User: One lysine on this target's surface stands out, because two acidic side chains from the antibody's heavy chain reach for it. The target is a DUF3861 domain-containing protein, and the binder is an antibody Fv. What do I need before we go through the swaps?
Target: MKQHQYHVTVQHLKNAKGEASTYTERLEFYAGNHDDIFEIVERLKKADFFDDETTKSFGVGLKLFSEVMLENRDHPLFQEFLPQFGQFMKNLKQLVKTQSS
Starting design: VH: QVQLQESGGGLVQPRGSLKLSCAASGFTFSDYYMNWVRQAPGKGLEWVARILTKILNYATYYADSVRDRFTISRDDSQSMLYLQMNNLKTEDTGIYYCVREGFDDGFDYWGQGTTLTVSS VL: DIQLTQSPSSLAVSAGEKVTMNCKSSQNLQDKDFGVTLLAWYRQKPGQSPKLLIYWASSRDSGVPDRFTGSGSGTDFTLTISSVQAEDLAVYYCKQDISPPTFGGGTKLEIK

Structure prediction before any mutation:
């Protein structure tokens, strides 16, 4: 499967109590994805489901998670869930088309 | 086991009207987009109409050749799909299939079809 | 509307032979919003309803034998039957679903 390649960085800024982070390093990794995540986020923004920052979080999270499932379809965690995720994705794609056109 | 059974076909004169029905069983009907596809005698397949699910407000879509003449509808409580056809033309003659649209975008189950003949 | 041109319009082969048929689209079939390719293949045996064989250009529907293989991307797609059997006598249709759905004209496969 041909994939776009991404470098992902997560920086912890504050804990849940609002206190400054004690982590000195970022969580970093590389991820492949069959989609251009930048294009997906822009299309989600046009659908206007969420504000800008929430849309980025939703789009990036969705594509990273879904690619793991696509590459690991036989894993027991995903077998029963994949049909439900398929329904979710089909509805999402259709909602994006109707609100973006 | 998924089953789709069309009914309501027949012989109709031009400009006439007819309503097709499709009874569905063996799956959760309300979760699936549904379509009508037709096939003229000795010809290929032509998509006719699609109706979406409740979360998508039952949105409907039509081929240009039938727009404003045909109305697709569904009754999720009875697991029924319908096609109301008005102002029929001879080119509407053919077999009409009730079709389930899978979550993988394939038309994964088809009924046996019901035949409409529009002839003067 | 997107046009699908299938070739050849018909062909005849002996059982056991490999068959290749083509579907060419007037535009790219990758979904603009989410990157799957919206091309499917259907088989219609004489007197029967169509049956889904392939979705997303290359994914086999459940219960479809391994001898059926879909391939291609963009605008050019191929259905291959690696060892044709007598029950494969049918017309084969490609379909796109970018919007609105359209079918190709079909390829008729006959078994000598």
């Amino acid at each position: 499967m041909k994939q776009h390649q991404y470098h992902v960085t997560v920086q912890h800024l504050k804990n849940a109590k609002g206190e400054a982070s004690t982590y000195t390093e970022r969580l970093e990794f590389y991820a492949g994805n069959h989609d251009d995540i930048f294009e997906i986020v822009e299309r989600l923004k046009k659908a206007d489901f969420f504000d800008d920052e929430t849309t980025k979080s939703f789009g990036v999270g969705l594509k990273l998670f879904s690619e793991v499932m696509l590459e690991n379809r036989d894993h027991p965690l995903f077998q029963e869930f994949l049909p439900q995720f398929g329904q979710f994705m089909k509805n999402l794609k259709q909602l994006v088309k109707t609100q973006s056109s | 086991q998924v089953q789709l059974q069309e009914s309501g076909g027949g012989l109709v004169q031009p400009r006439g009207s007819l309503k097709l029905s499709c009874a569905a069983s063996g799956f959760t009907f309300s979760d699936y987009y549904m379509n009508w596809v037709r096939q003229a005698p000795g010809k290929g397949l032509e998509w006719v109409a699609r109706i979406l699910t409740k979360i998508l407000n039952y949105a409907t879509y039509y081929a240009d050749s039938v727009r404003d003449r045909f109305t697709i509808s569904r009754d999720d409580s009875q697991s029924m799909l319908y096609l109301q056809m008005n102002n029929l033309k001879t080119e509407d003659t053919g077999i009409y299939y009730c079709v389930r649209e899978g979550f993988d975008d394939g038309f994964d189950y088809w009924g046996q079809g019901t035949t409409l003949t529009v002839s003067s | 509307d997107i046009q699908l041109t299938q070739s050849p319009s018909s062909l005849a082969v002996s059982a056991g032979e490999k068959v290749t048929m083509n579907c060419k689209s007037s535009q790219n079939l990758q979904d603009k919003d989410f990157g799957v390719t919206l091309l499917a293949w259907y088989r219609q045996k004489p007197g029967q309803s169509p049956k889904l064989l392939i979705y997303w250009a290359s994914s086999r529907d459940s219960g479809v034998p391994d001898r059926f293989t879909g391939s291609g991307s963009g605008t050019d797609f191929t259905l291959t039957i690696s060892s044709v059997q007598a029950e494969d006598l049918a017309v084969y249709y490609c379909k796109q679903d970018i919007s609105p759905p359209t079918f190709g004209g079909g390829t008729k496969l006959e078994i000598k």

Advisor: Start with that lysine, the target's K90. Heavy-chain E101 and D105 both form salt bridges with it, and heavy-chain Y33 lies against it. Nearby, other heavy-chain loops cover the target's Q87, N91 and Q94, while light-chain F34 sits among I40, M89, L92 and K93. Numbering runs sequentially along each chain. The structures are models, and every gain, loss or tie we discuss is a computed estimate, not a measurement.

User: Take the starting design as the template. In CDR-H2, heavy-chain L to V at position 56 trims a side chain lying on the target's N91, Q94 and L95. In CDR-L1, light-chain D to L at position 33 replaces an acid resting against R43. How does the pair fare?

Advisor: The predicted effect is negative, so the template stays. V56 keeps N91 and L95 but loses Q94. L33 leaves R43 for I40, K93 and V96, and heavy-chain F103 picks up P83. These contacts don't settle the cause, and with two swaps made together neither can be blamed alone.

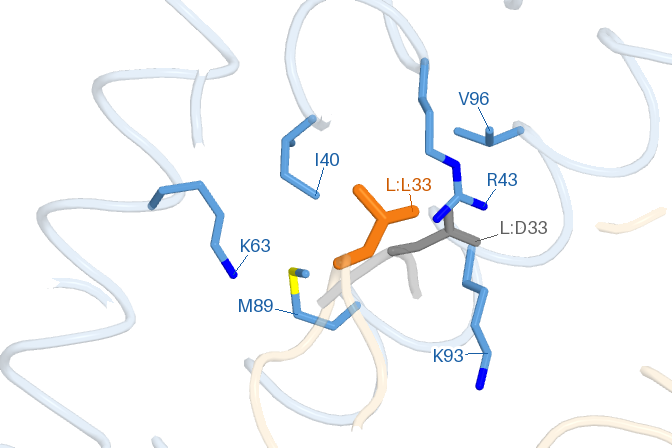
Light-chain D to L at position 33, old side chain gray and new one orange, with the target's I40, R43, K63, M89, K93 and V96 in blue. The close-ups each come from a single predicted structure, whose polar contacts are dashed; a bond that most other predictions lack is treated as absent in the text.

User: This round has three swaps: heavy-chain D to W at position 105, in CDR-H3, where the acid pairs with K90; light-chain F to Q at position 34, in CDR-L1; and light-chain V to Q at position 36, which has slight contact with K93. What happens?

Advisor: This is expected to hurt badly, and the template is kept. The model finds no placement it trusts, so there are no new contacts to read. A likely contributor is Q34: its polar side chain is a poor replacement for an aromatic ring among I40, M89 and L92. The round doesn't separate that from the other two swaps.

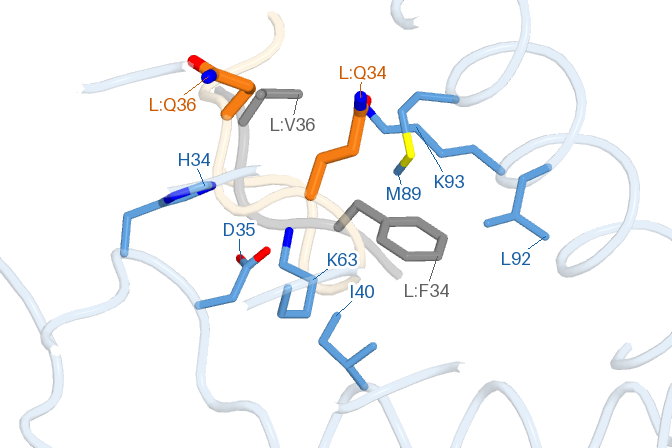
Light-chain F to Q at position 34 and V to Q at position 36, laid onto the earlier pose near the target's H34, D35, I40, K63, M89, L92 and K93.

User: Now heavy-chain I to V at position 55, in CDR-H2 against N91; light-chain K to D at position 32, in CDR-L1, where the backbone hydrogen-bonds to R43; and light-chain I to L at position 98, in CDR-L3, grazing K97. Better or worse?

Advisor: Superior by the score, so all three swaps enter the template. The listed contacts actually thin out: V55 and D32 keep only light contact with N91 and R43, and L98 has no lasting one. Charge may be the reason, since K32 put a positive side chain near the positive R43, while D32 puts a negative one there. The round doesn't isolate that swap.

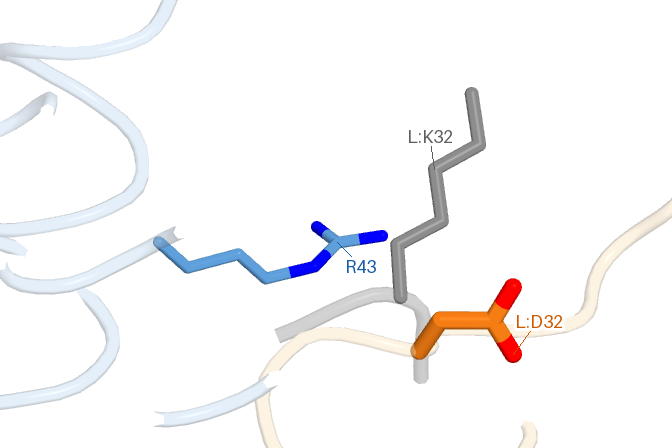
Light-chain K to D at position 32, beside the target's R43.

User: From the new template, heavy-chain V to T at position 55 changes the residue grazing N91, and light-chain F to Y at position 34 changes the ring that touches I40, M89 and K93. Tyrosine is still aromatic, so does it pass?

Advisor: No, this pair is predicted to destabilize the complex by a large margin, and the template holds. Again the modelled pose can't be trusted, so the contacts offer no explanation. Tyrosine's added hydroxyl may be unwelcome in a largely greasy pocket, though T55 came along with it and could share the blame.

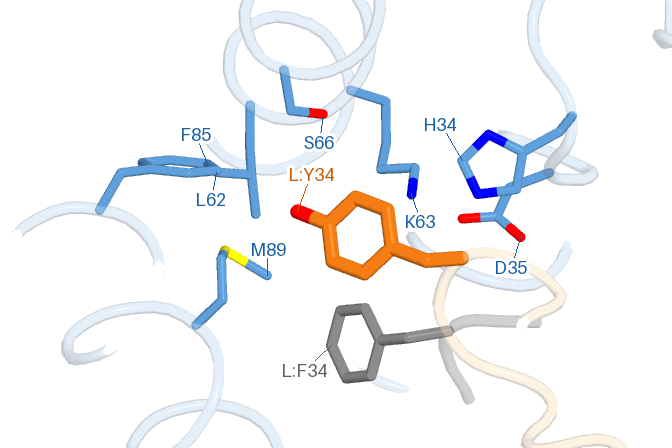
Light-chain F to Y at position 34, with the target's H34, D35, L62, K63, S66, F85 and M89.

User: Two heavy-chain swaps follow. D to T at position 31, in CDR-H1, alters a residue that hydrogen-bonds to Q87 and lies against it. L to N at position 52, in CDR-H2, alters one that covers Q94. What do they do?

Advisor: Much inferior by the score; neither is carried forward. T31 and N52 each keep only a light touch on their old partners, and light-chain G35 loses its backbone hydrogen bond to D35. Heavy-chain R50 gains a hydrogen bond to Q94 and V55 settles against N91, without rescuing the design. Losing leucine's greasy cover over Q94 probably matters, but the two swaps aren't separated.

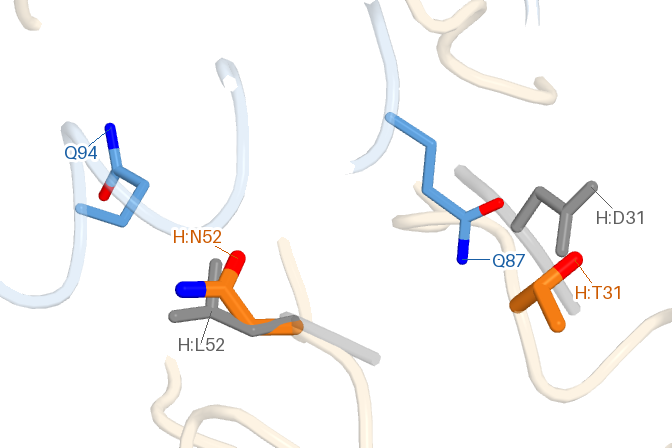
Heavy-chain D to T at position 31 and L to N at position 52, with the target's Q87 and Q94.

User: Next, heavy-chain F to W at position 103, a CDR-H3 ring against G86 and Q87, joins light-chain D to L at position 33, now salt-bridged to R43, and light-chain F to M at position 34. Does the extra bulk pay?

Advisor: The combination is expected to hurt, and the template is unchanged. Yet many contacts grow. W103 adds L82 and P83; L33 swaps R43 for I40, M89, L92 and K93, plus a backbone hydrogen bond to K63; M34 meets L70, F85 and M89. The pose shifts, giving light-chain D31 a salt bridge with K93 and bringing W56 to L70 and R73, while heavy-chain D31 loses Q87 and E101 no longer lies against K90. The contacts don't explain the verdict, a reminder that more contact is not automatically better.

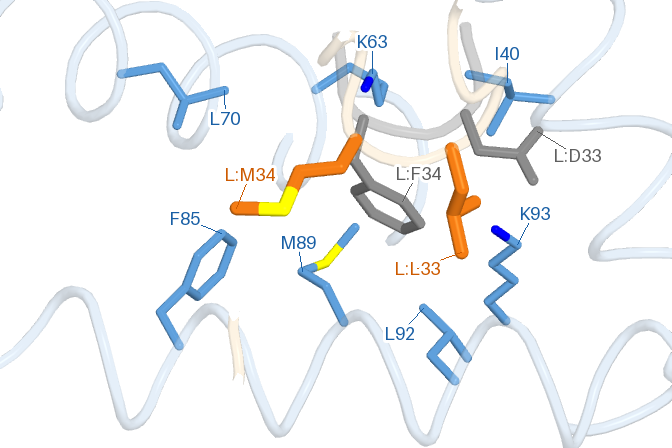
Light-chain D to L at position 33 and F to M at position 34, with the target's I40, K63, L70, F85, M89, L92 and K93.

User: What about heavy-chain L to D at position 52 over Q94, heavy-chain F to Y at position 103, and light-chain D to Y at position 32 near R43?

Advisor: The predicted effect is negative, and the template remains. Y103 holds G86 and Q87 and adds P83 and K90, but D52 only skims Q94, Y32 has no lasting contact, and heavy-chain D31 loses Q87. R50 gains a hydrogen bond to Q94. A short, charged side chain at position 52 probably covers Q94 less well than leucine, though the other swaps may contribute.

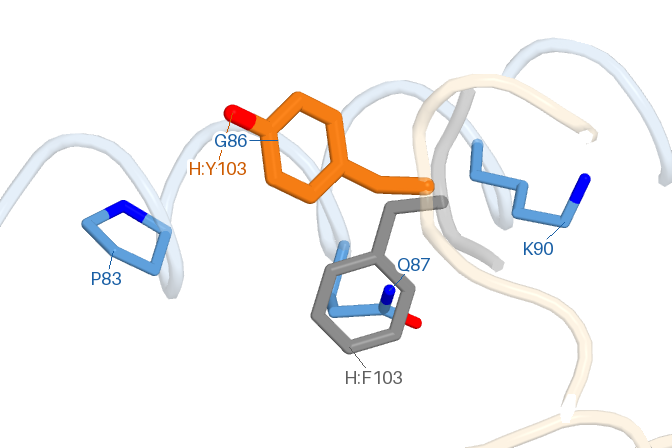
Heavy-chain F to Y at position 103, with the target's P83, G86, Q87 and K90.

User: Then heavy-chain L to S at position 56, over N91, Q94 and L95; light-chain D to Q at position 32; and light-chain L to W at position 98, where the leucine has no lasting contact. Is there a gain?

Advisor: Far from it: the trio is predicted to destabilize the complex strongly, and the template stands. No reliable pose emerges, so the new contacts are unknown. Serine is small and polar, so it probably can't replace leucine's greasy cover, but three swaps changed at once.

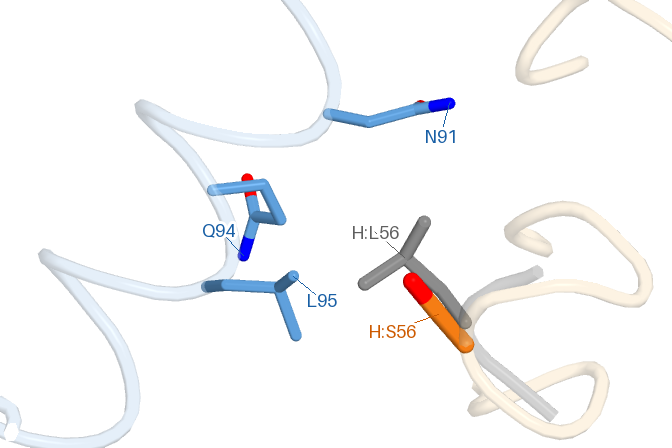
Heavy-chain L to S at position 56, laid onto the earlier pose near the target's N91, Q94 and L95.

User: This round drops the acid facing K90 with heavy-chain D to G at position 105. It adds light-chain Q to R at position 30, in CDR-L1 with no lasting contact so far, and light-chain D to L at position 33. Does losing two acids cost the design?

Advisor: Apparently not: the set is expected to help, and it becomes the template. G105 has only slight contact with K90, but heavy-chain G102 gains a backbone hydrogen bond there. R30 meets H34 and forms a salt bridge with D35, a natural match of opposite charges that may drive the gain. L33 trades R43 for M89 and L92, plus a backbone hydrogen bond to K63. As the pose shifts, F103 reaches Q84, heavy-chain D31 holds Q87 through its backbone instead of its side chain, and E101 moves off K90's side. L33 sat in two weaker sets earlier, so its value seems to depend on its surroundings.

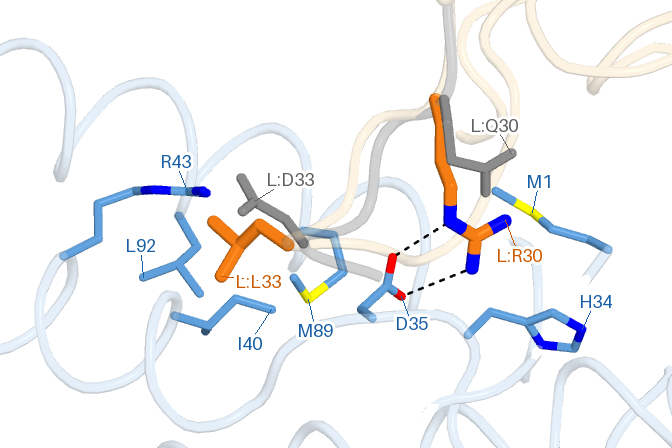
Light-chain D to L at position 33 and Q to R at position 30, with the target's M1, H34, D35, I40, R43, M89 and L92.

User: Heavy-chain L to V at position 56 returns, now with light-chain S to D at position 99, a CDR-L3 residue without a lasting partner. Same result as before?

Advisor: Not this time. The pair is superior by the score and goes into the template. V56 now keeps N91, Q94 and L95, and D99 forms a salt bridge with K97, where an acid plausibly suits a lysine. Heavy-chain Y61 also settles against Q94 and K97, and light-chain L33 against K93. The credit stays shared.

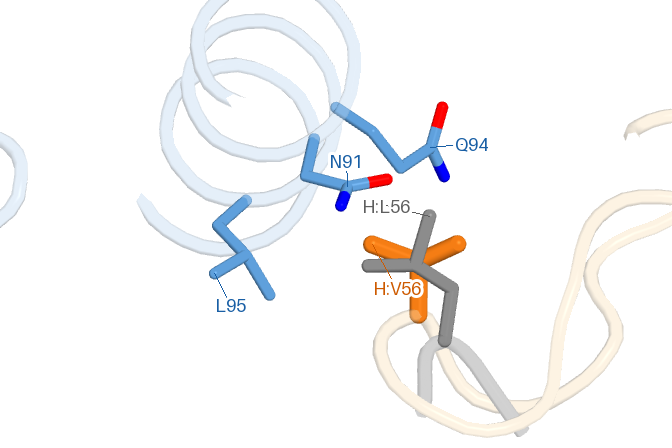
Heavy-chain L to V at position 56, with the target's N91, Q94 and L95.

User: Now heavy-chain Y to W at position 33, which lies on K90 and hydrogen-bonds to N91; heavy-chain F to L at position 103, on P83, Q84 and Q87; and light-chain D to T at position 97, grazing K93. Which way does it go?

Advisor: Down: the set is expected to hurt, so the template is kept. W33 still covers K90 but loses the bond to N91. L103 keeps P83 and Q87, including the backbone-to-backbone hydrogen bond, but gives up Q84. T97 still grazes K93, while heavy-chain D31 loses its backbone bond to Q87 and Y61 its contact with K97. Leucine is smaller than phenylalanine, which may explain part of the loss.

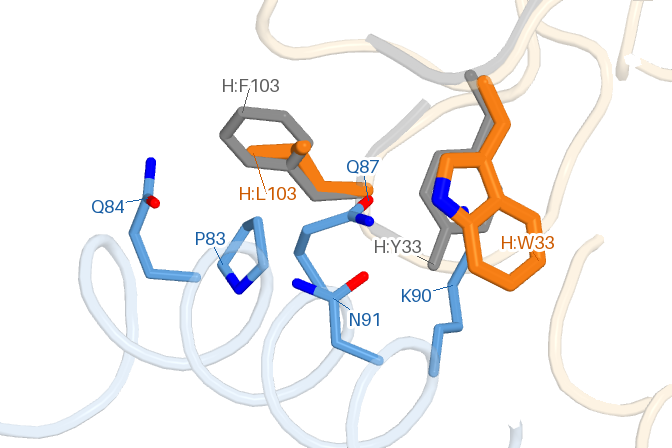
Heavy-chain F to L at position 103 and Y to W at position 33, with the target's P83, Q84, Q87, K90 and N91.

User: Two near-lookalikes, both heavy-chain: D to N at position 31, and L to M at position 52. Do they register?

Advisor: The predicted effect is neutral, and the template doesn't change. N31 keeps the backbone hydrogen bond to Q87, which a side-chain change needn't disturb, and M52 still covers Q94. Heavy-chain A59 gains contact with Q94, while light-chain D99 loses its salt bridge with K97.

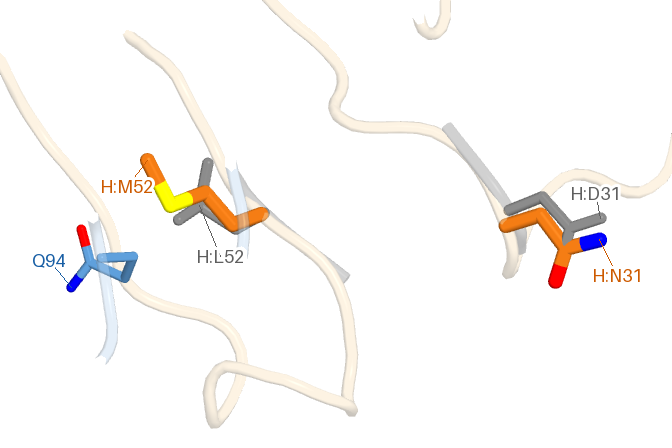
Heavy-chain D to N at position 31 and L to M at position 52, with the target's Q94.

User: Add heavy-chain Y to W at position 33 to those same two swaps, N31 and M52. Does the larger ring tip the balance?

Advisor: It makes no clear difference by the score, and the template stays put. W33 keeps both K90 and the hydrogen bond to N91, N31 and M52 hold their partners, and E101 lies against K90 again. Both rings are aromatic and cover K90, which may be why they look interchangeable here.

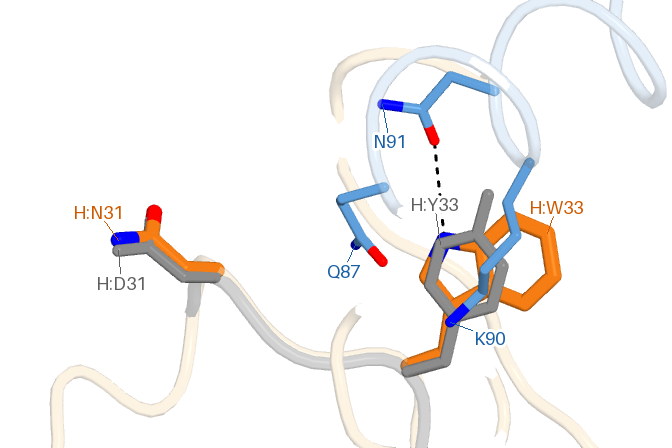
Heavy-chain Y to W at position 33 and D to N at position 31, with the target's Q87, K90 and N91.

User: Keep W33 and M52 on the heavy chain, leave D31 alone, and add light-chain T to I at position 37, in CDR-L1 with no lasting contact. What is predicted?

Advisor: Another tie, so nothing is adopted. W33 covers K90 but drops the bond to N91, and M52 stays on Q94. E101 regains K90's side, while light-chain F34 loses L70. I37 finds no lasting partner either, so it has little obvious way to help directly.

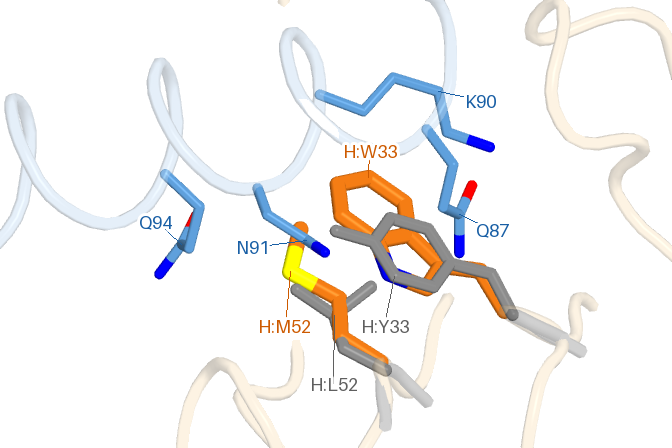
Heavy-chain Y to W at position 33 and L to M at position 52, with the target's Q87, K90, N91 and Q94.

User: With W33 and M52 again, heavy-chain T to D at position 53 changes a CDR-H2 residue that grazes N91. Does an acid find something to hold?

Advisor: It does, yet the score is essentially level and the template remains. D53 hydrogen-bonds to Q87 and N91, W33 touches K90 and N91 and keeps its bond to N91, M52 holds Q94, and E101 returns to K90's side. Perhaps the new polar bonds merely replace bonds to water, which would leave little net gain.

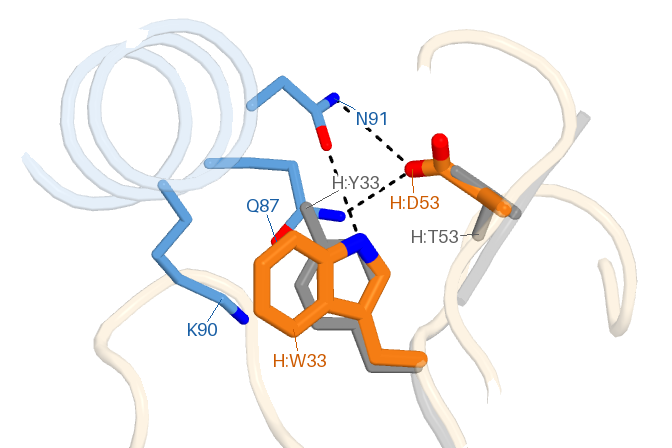
Heavy-chain Y to W at position 33 and T to D at position 53, with the target's Q87, K90 and N91.

User: W33 and M52 once more, with light-chain S to I at position 59, in CDR-L2, where serine hydrogen-bonds to R73. Does grease work there?

Advisor: It is predicted neither to stabilize nor to destabilize the complex noticeably, and the template is retained. I59 lies against R73 in place of the hydrogen bond, so one kind of contact may offset the other. W33 and M52 keep their partners and E101 regains K90's side, but light-chain L33 loses K93 and F34 loses L70.

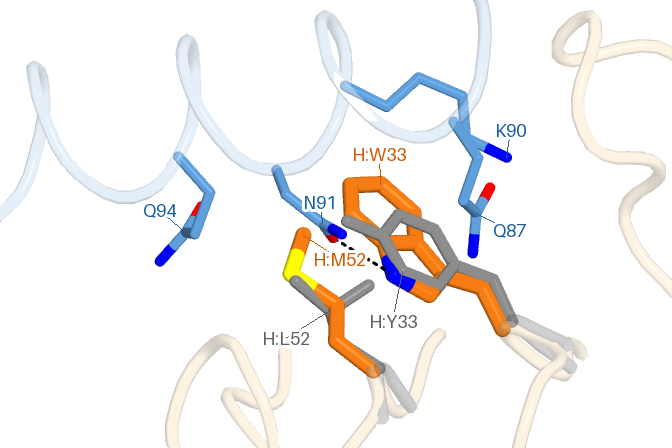
Heavy-chain Y to W at position 33 and L to M at position 52, with the target's Q87, K90, N91 and Q94.

User: What if the ring disappears, with heavy-chain Y to G at position 33? Alongside it come light-chain V to I at position 36, on L70, and light-chain L to Y at position 98, grazing K93.

Advisor: The set is inferior by the score, and the template stands. G33 has no lasting contact, and heavy-chain D31 loses its backbone bond to Q87. I36 stays on L70, and Y98 gains a backbone hydrogen bond to K93. Glycine has no side chain to cover K90, the likeliest cost, though the round doesn't isolate it.

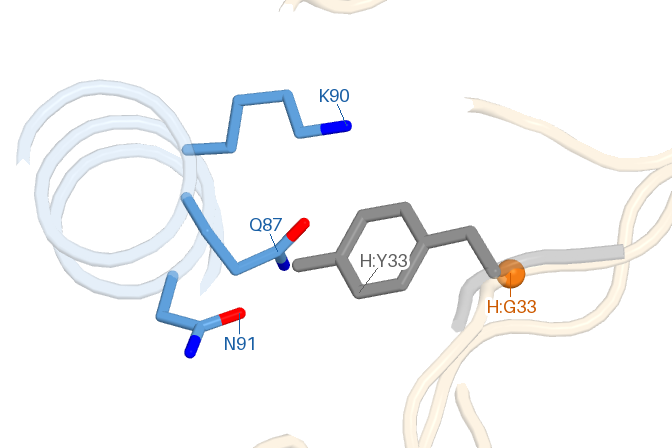
Heavy-chain Y to G at position 33, with the target's Q87, K90 and N91.

User: So which design ends up best, and how far is it from the start?

Advisor: It is the template set by heavy-chain V56 with light-chain D99, and it is predicted to be far better than the start. It carries heavy-chain V55, V56 and G105, and light-chain R30, D32, L33, L98 and D99.
Best design: VH: QVQLQESGGGLVQPRGSLKLSCAASGFTFSDYYMNWVRQAPGKGLEWVARILTKVVNYATYYADSVRDRFTISRDDSQSMLYLQMNNLKTEDTGIYYCVREGFDGGFDYWGQGTTLTVSS VL: DIQLTQSPSSLAVSAGEKVTMNCKSSQNLRDDLFGVTLLAWYRQKPGQSPKLLIYWASSRDSGVPDRFTGSGSGTDFTLTISSVQAEDLAVYYCKQDLDPPTFGGGTKLEIK

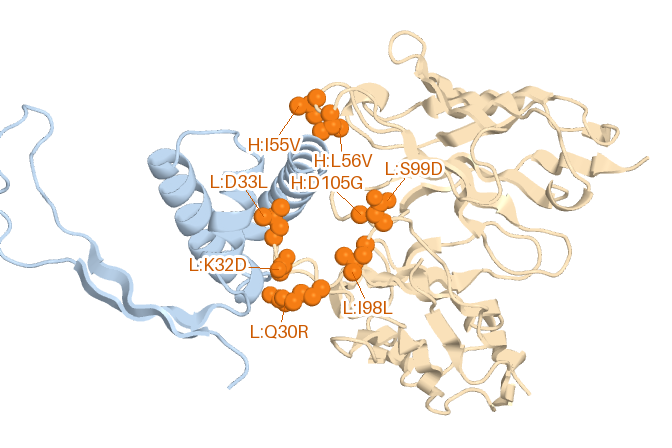
The whole modelled complex, target pale blue and binder pale orange, with side chains that differ from the start as orange spheres.

User: What does this target want from a binder?

Advisor: The predictions favor greasy or aromatic cover along the helix, framed by matched charges. On the heavy chain, position 33 wants an aromatic ring over K90: Y and W score alike in several sets, while the set with G loses. Position 52 wants a greasy side chain over Q94; L and M are equivalent, and the sets with N or D lose. Position 56 accepts L or V, while S appears in a heavy loss. F is the safest choice at 103, since W, Y and L all sit in losing sets, though none was tested alone. E101 supplies the acid for K90, and D105 seems dispensable.

On the light chain, keep F at 34, because the sets with Q, Y or M all lose. L at 33 suits M89, L92 and K93 in the best design, but it depends on context. Charges should oppose the target's: R30 for D35, D32 for R43, D99 for K97. Avoid a lysine facing R43, and avoid polar replacements in the greasy spots. Since most swaps came in groups, these are leanings rather than proven rules, and whether any of these designs really binds is unknown.